User: How can a small helical binder cover a surface where exposed hydrophobic side chains sit beside polar and charged loops? The target is an MPN domain-containing protein from Paenibacillus, possibly just one domain of it, and the binder has 64 residues.

Target: MYTSIQLTSSVRETVISHCIANKPMEACGFLLGCIDVTQIRITSFVPVANASRSPERQFSMHASDMIPVILNNTFTIVGILHSHPNAAATPSSEDLSTTWYDIPSHWIVSLQQSTIEIAAYQYTHNYLSPNSFTETQTTKFPKKQAQYHPIPIILIEDE

Starting binder: MSEEERKALAIARNLMALIEAEGGSPKADDLRIALSSFLEENAQDTSPEMQEARRRMREYLASQ

Computed backbone of the complex, before any changes:
């Protein structure tokens, strides 16, 4: 479990600007950085165009936009981010069905209120992954969804 | 097959080659996610060549 995320003011501003520019559609992108034991340190944000056919309620990214970010030799992907133009900064059922089940942090930026809300979560999956086949659902649980736990974001000043 | 499908197929083939080149590195895991996302986003392609390529890509991911 990650205990904290370190985020600089300049990266925060970049994230917010990208999210606002995409209203009323969900914005998305990657957070690059490193992990020191249980602390995630964010060094940059890479905005990615939302490729969803329903972009006001969903986000997706083209593989061609992902490849250069994944192949970055300096930093790794430590977070995936999207915005909620008209909802709180909490994961929806669609968010929890993500294929990014091993990514260290999932970020949601809410533009619902005049004060921008940014939250980050660690998703955890049971032995039943979101992509596992389930022919008949007789359980009390909803369709394949991750559990989520908040990770505190510590905002720091740039050097 | 359309030009968009041809480009998409080239990207998928390149992804599988990149996964092999990375071996067991963390980048390979991220590339497998990118290939998974590609398959999910293009699930409704109707071209026979694209459907066969998608089937091979699913088999490739299952073998990982």
């Amino acid at each position: 479990m990650y205990t904290s995320i370190q985020l600089t003011s300049s990266v925060r501003e970049t994230v917010i600007s990208h999210c606002i520019a995409n209203k009323p559609m969900e914005a998305c992108g990657f957070l690059l950085g490193c992990i020191d034991v249980t602390q995630i340190r964010i060094t940059s944000f890479v905005p990615v165009a939302n490729a969803s056919r329903s972009p006001e309620r969903q986000f997706s990214m083209h593989a061609s936009d992902m490849i250069p970010v994944i192949l970055n030799n300096t930093f790794t992907i430590v977070g995936i981010l999207h915005s909620h133009p008209n909802a709180a900064a909490t994961p929806s059922s669609e968010d929890l069905s993500t294929t990014w089940y091993d990514i260290p942090s999932h970020w949601i930026v809410s533009l619902q209120q005049s004060t921008i809300e940014i939250a980050a979560y660690q998703y955890t999956h049971n032995y039943l992954s979101p992509n596992s086949f389930t022919e008949t659902q007789t359980t009390k649980f909803p369709k394949k969804q991750a559990q989520y736990h908040p990770i505190p974001i510590i905002l720091i000043e740039d050097e | 097959m359309s030009e968009e499908e041809r480009k998409a197929l080239a990207i998928a083939r390149n992804l599988m080659a990149l996964i092999e080149a990375e071996g067991g590195s963390p980048k390979a895991d991220d590339l497998r996610i990118a290939l998974s996302s590609f398959l999910e986003e293009n699930a409704q392609d109707t071209s026979p060549e694209m459907q066969e390529a998608r089937r091979r890509m699913r088999e490739y991911l299952a073998s990982q």

Reply: Burying nonpolar surface is generally favorable, but polar groups stripped of water need new partners. All structures and binding effects discussed here are computed predictions, not experimental measurements.

User: I'm thinking about F38->Y for the binder. Worth it?

Reply: Probably not; binding is predicted to fall. The substitution adds a hydroxyl to a ring in helix 2. Neither version can be placed reliably on the target, so contacts offer no explanation.

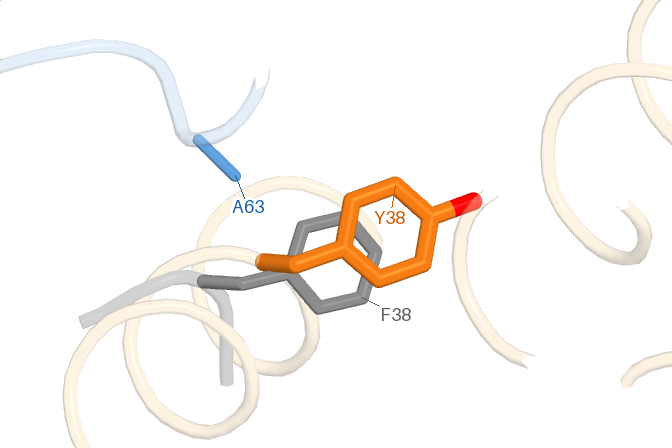
F38->Y near target A63, with the old side chain gray, the new one orange and target residues blue. The close-ups each come from a single predicted structure, whose polar contacts are dashed; a bond that most other predictions lack is treated as absent in the text.

User: If I introduce D29->N + Q44->E, does binding go down?

Reply: No, it is predicted to hold steady. Binder N29, in helix 2, hydrogen-bonds to target Y101 and D102, and binder E44, in a loop, forms a salt bridge with target R53. These contacts bring no clear gain, so the starting design remains the baseline.

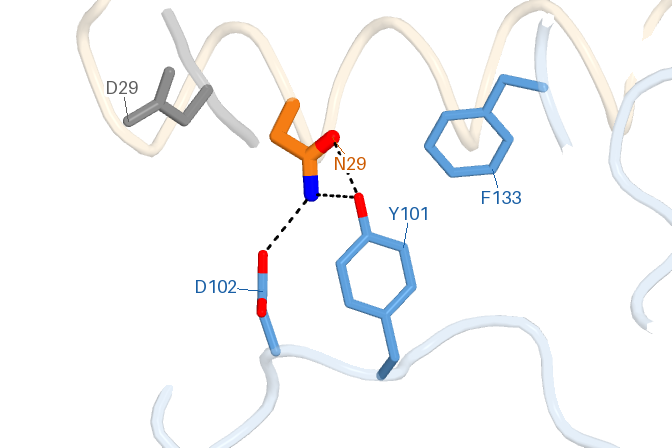
D29->N with target Y101, D102 and F133.

User: Does E41->Q strengthen or weaken the complex?

Reply: It weakens the modelled complex. Glutamine keeps the length of this helix 2 side chain but removes its charge. The charge may matter, though neither design has a dependable pose to show why.

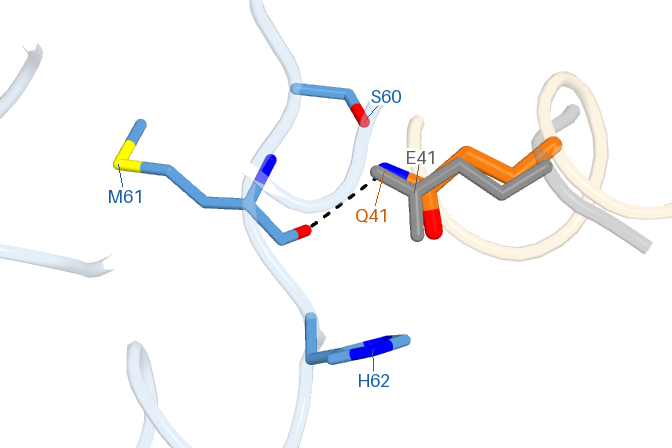
E41->Q with target S60, M61 and H62.

User: Does D30->L + S37->V hurt binding?

Reply: No, it is predicted to help, and this variant becomes the baseline. Helix 2 now has a defined seat, with binder L30 against target I70, I77 and W100, and binder V37 against target M66. Matching a hydrophobic surface with nonpolar side chains plausibly explains the gain, but neither substitution can be credited alone.

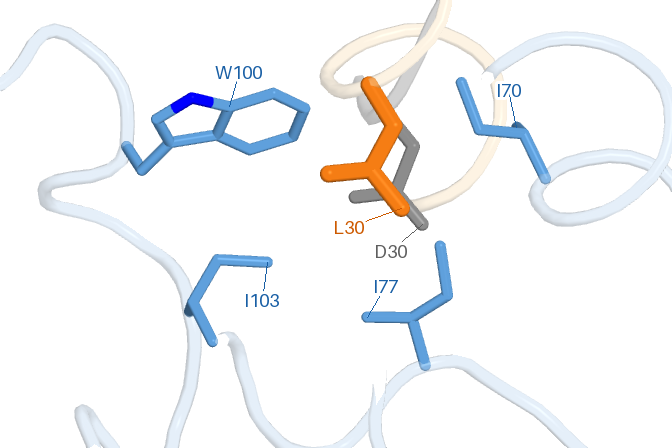
D30->L with target I70, I77, W100 and I103.

User: Would L30->N be worth making?

Reply: Not for binding; no change is expected. Binder N30 stays against target I77 but trades I70 and W100 for contact with T76 and hydrogen bonds to the F75 and I77 backbone. The pose shifts, bringing binder P26 onto target T74 and F75, and binder D29 onto target T76. Meanwhile binder L15, L18 and I33 leave target I67, L71 and W100, respectively. Gains and losses seem to cancel, and the baseline keeps L30.

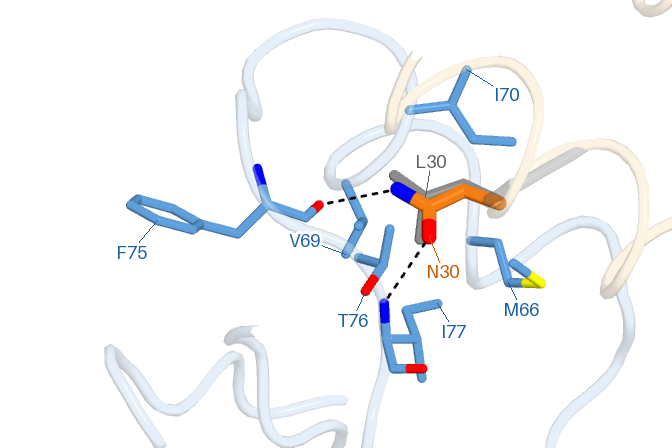
L30->N with target I70, F75, T76 and I77, the old binder laid onto the new pose.

User: So with K27->V + E41->F, does binding go down?

Reply: Yes, predicted binding drops. In the baseline's helix 2, K27 only grazes target I70 through N73, whereas E41 hydrogen-bonds to target H62 and the A63 backbone. A phenyl ring cannot make those bonds, which may be why the variant has no settled pose, though K27->V could contribute.

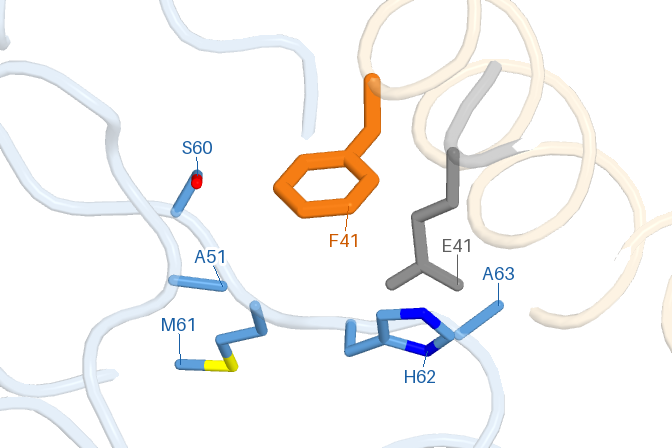
E41->F with target M61, H62 and A63.

User: Does P26->L make the complex stronger or weaker?

Reply: Stronger, by prediction. Binder P26, early in helix 2, has no lasting target contact, while leucine reaches target D102 and P104. It probably extends the buried surface onto that loop. L26 joins the baseline.

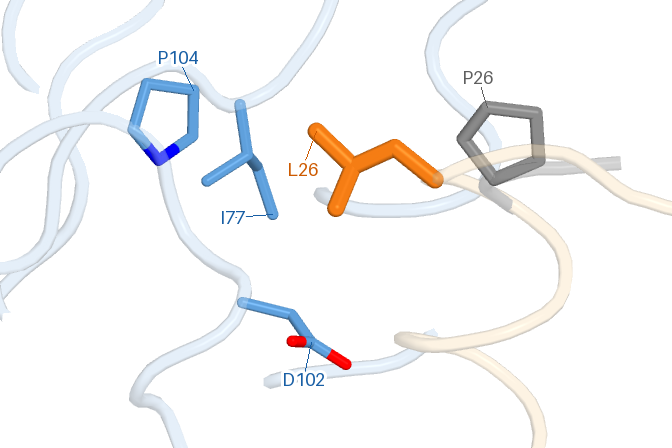
P26->L with target I77, D102 and P104.

User: Does K27->A + L30->F hurt the binder?

Reply: Yes, predicted binding suffers badly, and no reliable pose remains. In the baseline, binder K27 merely brushes the target, but L30 nestles among target I70, I77, W100 and I103. A rigid aromatic ring may fit poorly there, although its effect cannot be separated from the alanine's.

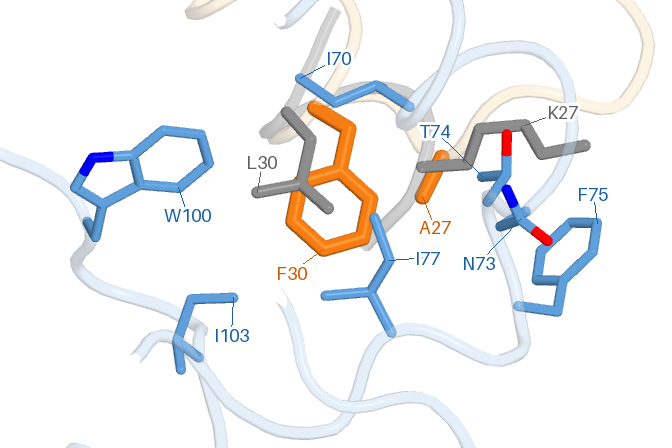
K27->A + L30->F with target I70, N73, I77, W100 and I103.

User: How about L26->E? Worth it?

Reply: Probably not; weaker binding is expected. Glutamate loses leucine's packing against target D102 and P104, perhaps because a carboxylate prefers water to an acidic neighbor. The pose also shifts, moving binder D29 away from the like charge of target D102 but taking binder L30 off target I103.

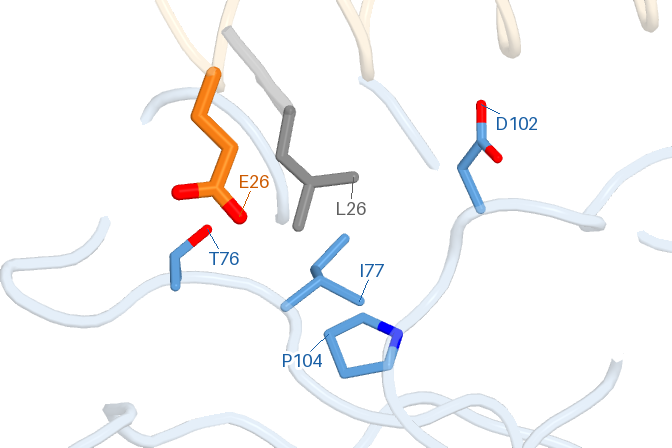
L26->E with target T76, I77, D102 and P104.

User: If I make L18->I + A34->W, does binding fall?

Reply: Yes, it is predicted to fall sharply, and the binder's placement becomes uncertain. Baseline L18, in helix 1, rests on target L71. Binder A34, in helix 2, lightly touches target M66, I67 and I70, so tryptophan may have no room there. The altered branching at 18 could also matter.

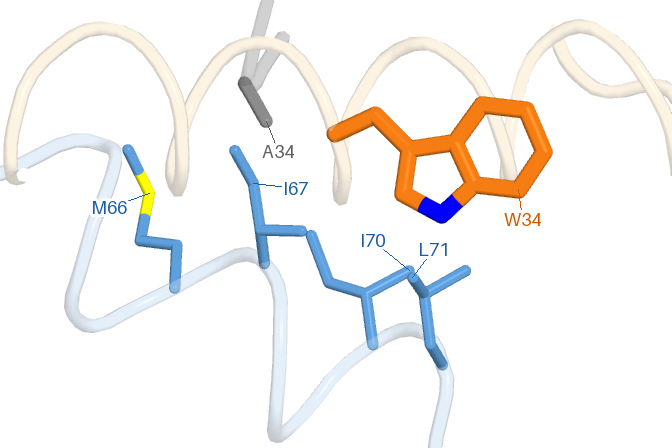
A34->W with target M66, I67, I70 and L71, the variant laid onto the earlier design's pose.

User: Does L18->V + E41->V strengthen or weaken the complex?

Reply: It weakens it greatly in the prediction, leaving no trustworthy pose. Valine at binder position 18 may be too short to reach target L71, and at 41 its side chain cannot hydrogen-bond to target H62 or A63. Either or both could be responsible.

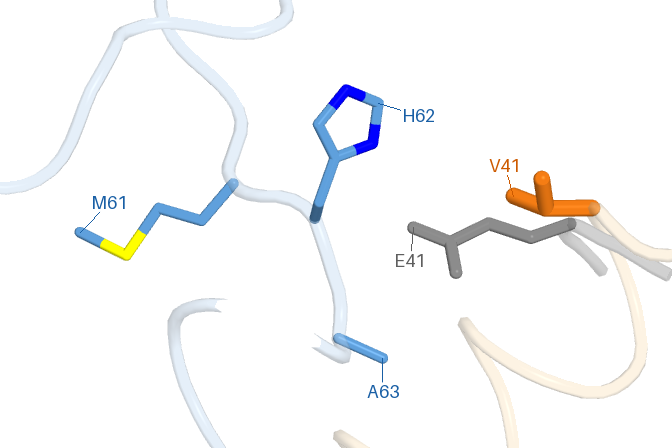
E41->V with target M61, H62 and A63.

User: Is L30->Q + R32->A harmful to binding?

Reply: Yes, a large loss is predicted, with no clear docking arrangement. Baseline R32, in helix 2, has no stable target contact, so suspicion falls on removing binder L30 from its hydrophobic cluster. Yet asparagine is tolerated at 30 in a shifted pose, so polarity alone is not the explanation, and R32->A may contribute.

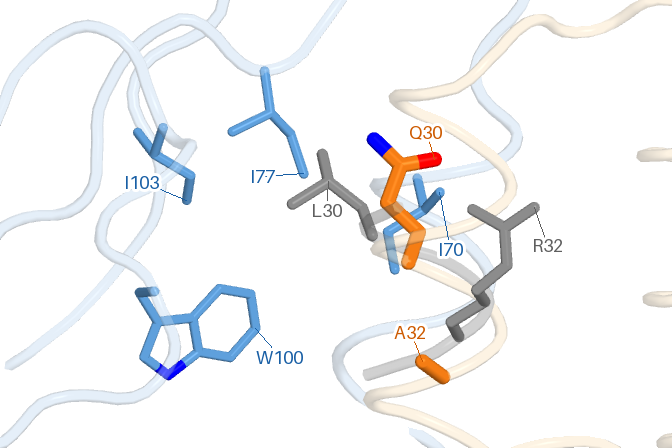
L30->Q + R32->A with target I70, I77, W100 and I103, the variant laid onto the earlier design's pose.

User: I'm considering E41->N. Is it worthwhile?

Reply: Probably not; binding is predicted to fall steeply. Asparagine only skims target M61 and H62, losing glutamate's hydrogen bonds to H62 and the A63 backbone. Binder L31 also leaves target L71. Together with the glutamine variant, this suggests that both reach and charge matter at 41.

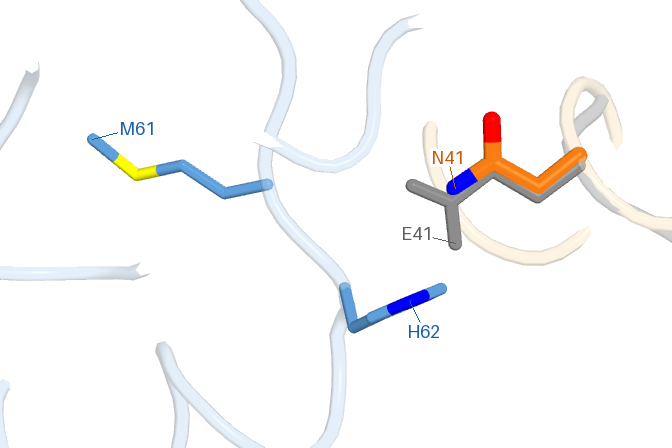
E41->N with target M61 and H62, the old binder laid onto the new pose.

User: If I introduce K7->E + A53->V, does binding go down?

Reply: No, predicted binding goes up, and both enter the baseline. Binder positions 7, in helix 1, and 53, in helix 3, make no persistent target contact before or after, so contacts do not explain the gain. An effect on the binder's fold or overall charge is possible.

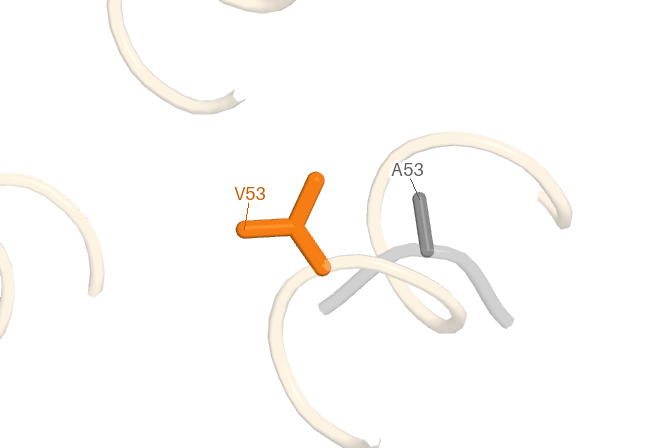
A53->V, the old binder laid onto the new pose, with no target residue close enough to draw.

User: Does R32->A + P48->E strengthen or weaken the complex?

Reply: Neither, according to the prediction. Binder position 32 swaps a glancing contact with target Y101 for one with F141, and position 48, in helix 3, stays unengaged. Binder D29 gains a salt bridge to target K140, and binder L61 meets target F141, without net benefit. The baseline stands.

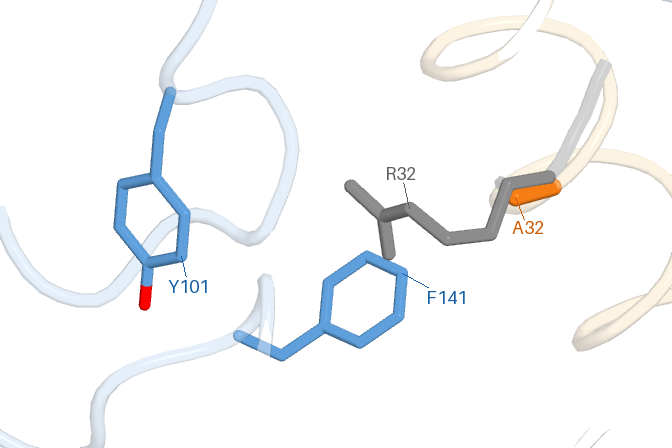
R32->A with target Y101 and F141.

User: Does R13->Q + G23->K hurt binding?

Reply: Yes, computed binding is much weaker. Neither binder position 13, in helix 1, nor 23, in a loop, engages the target in either design, and binder L18 even gains contact with target L71. Contacts leave the loss unexplained, though the loop might need glycine's flexibility.

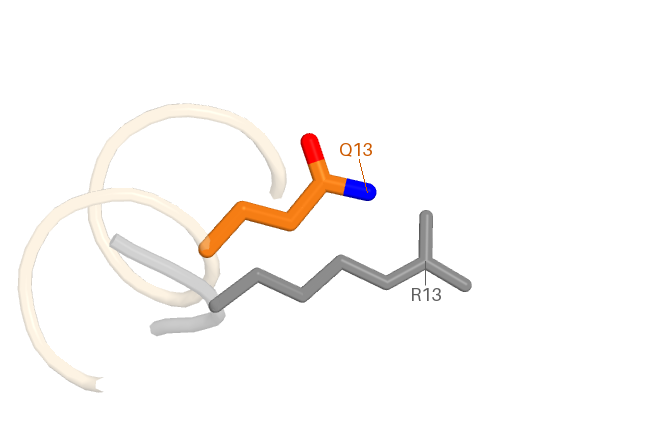
R13->Q, with no target residue close enough to draw.

User: Which design comes out best overall?

Reply: The one carrying K7->E + P26->L + D30->L + S37->V + A53->V. It has a confidently modelled interface and is predicted to bind far better than the start.

Final binder: MSEEEREALAIARNLMALIEAEGGSLKADLLRIALSVFLEENAQDTSPEMQEVRRRMREYLASQ

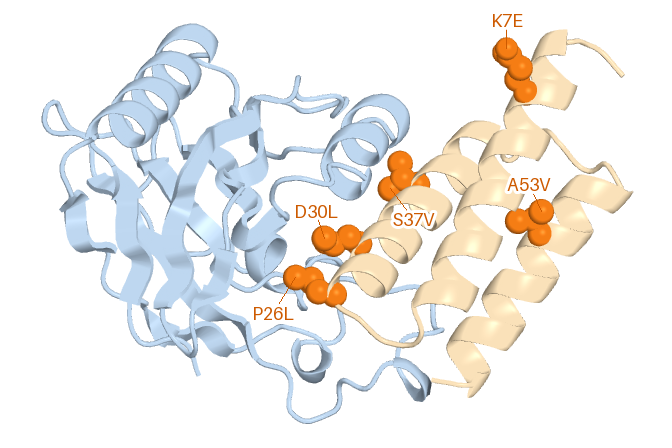
The whole final complex, with the target pale blue, the binder pale orange and side chains that differ from the start as orange spheres.

User: What does this target want from a binder?

Reply: The predictions favor a largely aliphatic face on helix 2. Binder L30 sits among target I70, I77, W100 and I103. Around it, binder L26 covers target P104, binder L31 meets target I70 and L71, and binder I33 meets target W100. Further along, binder V37 lies against target A63 and M66, and binder F38 against A63. Helix 1 contributes L15 against target I67.

They also favor glutamate at binder position 41 as a polar anchor to target H62 and the A63 backbone. Binder D29 remains beside target D102 despite their like charges. E7 and V53 are favored as a pair, for reasons the interface does not reveal.

The predictions argue against neutral amides at binder position 41, glutamate at 26 and, in the starting design, tyrosine at 38. Less certainly, because the substitutions come in pairs, they disfavor aromatic bulk at 30 or 34, glutamine at 30, hydrophobic residues at 41, and changing R13 and G23 together.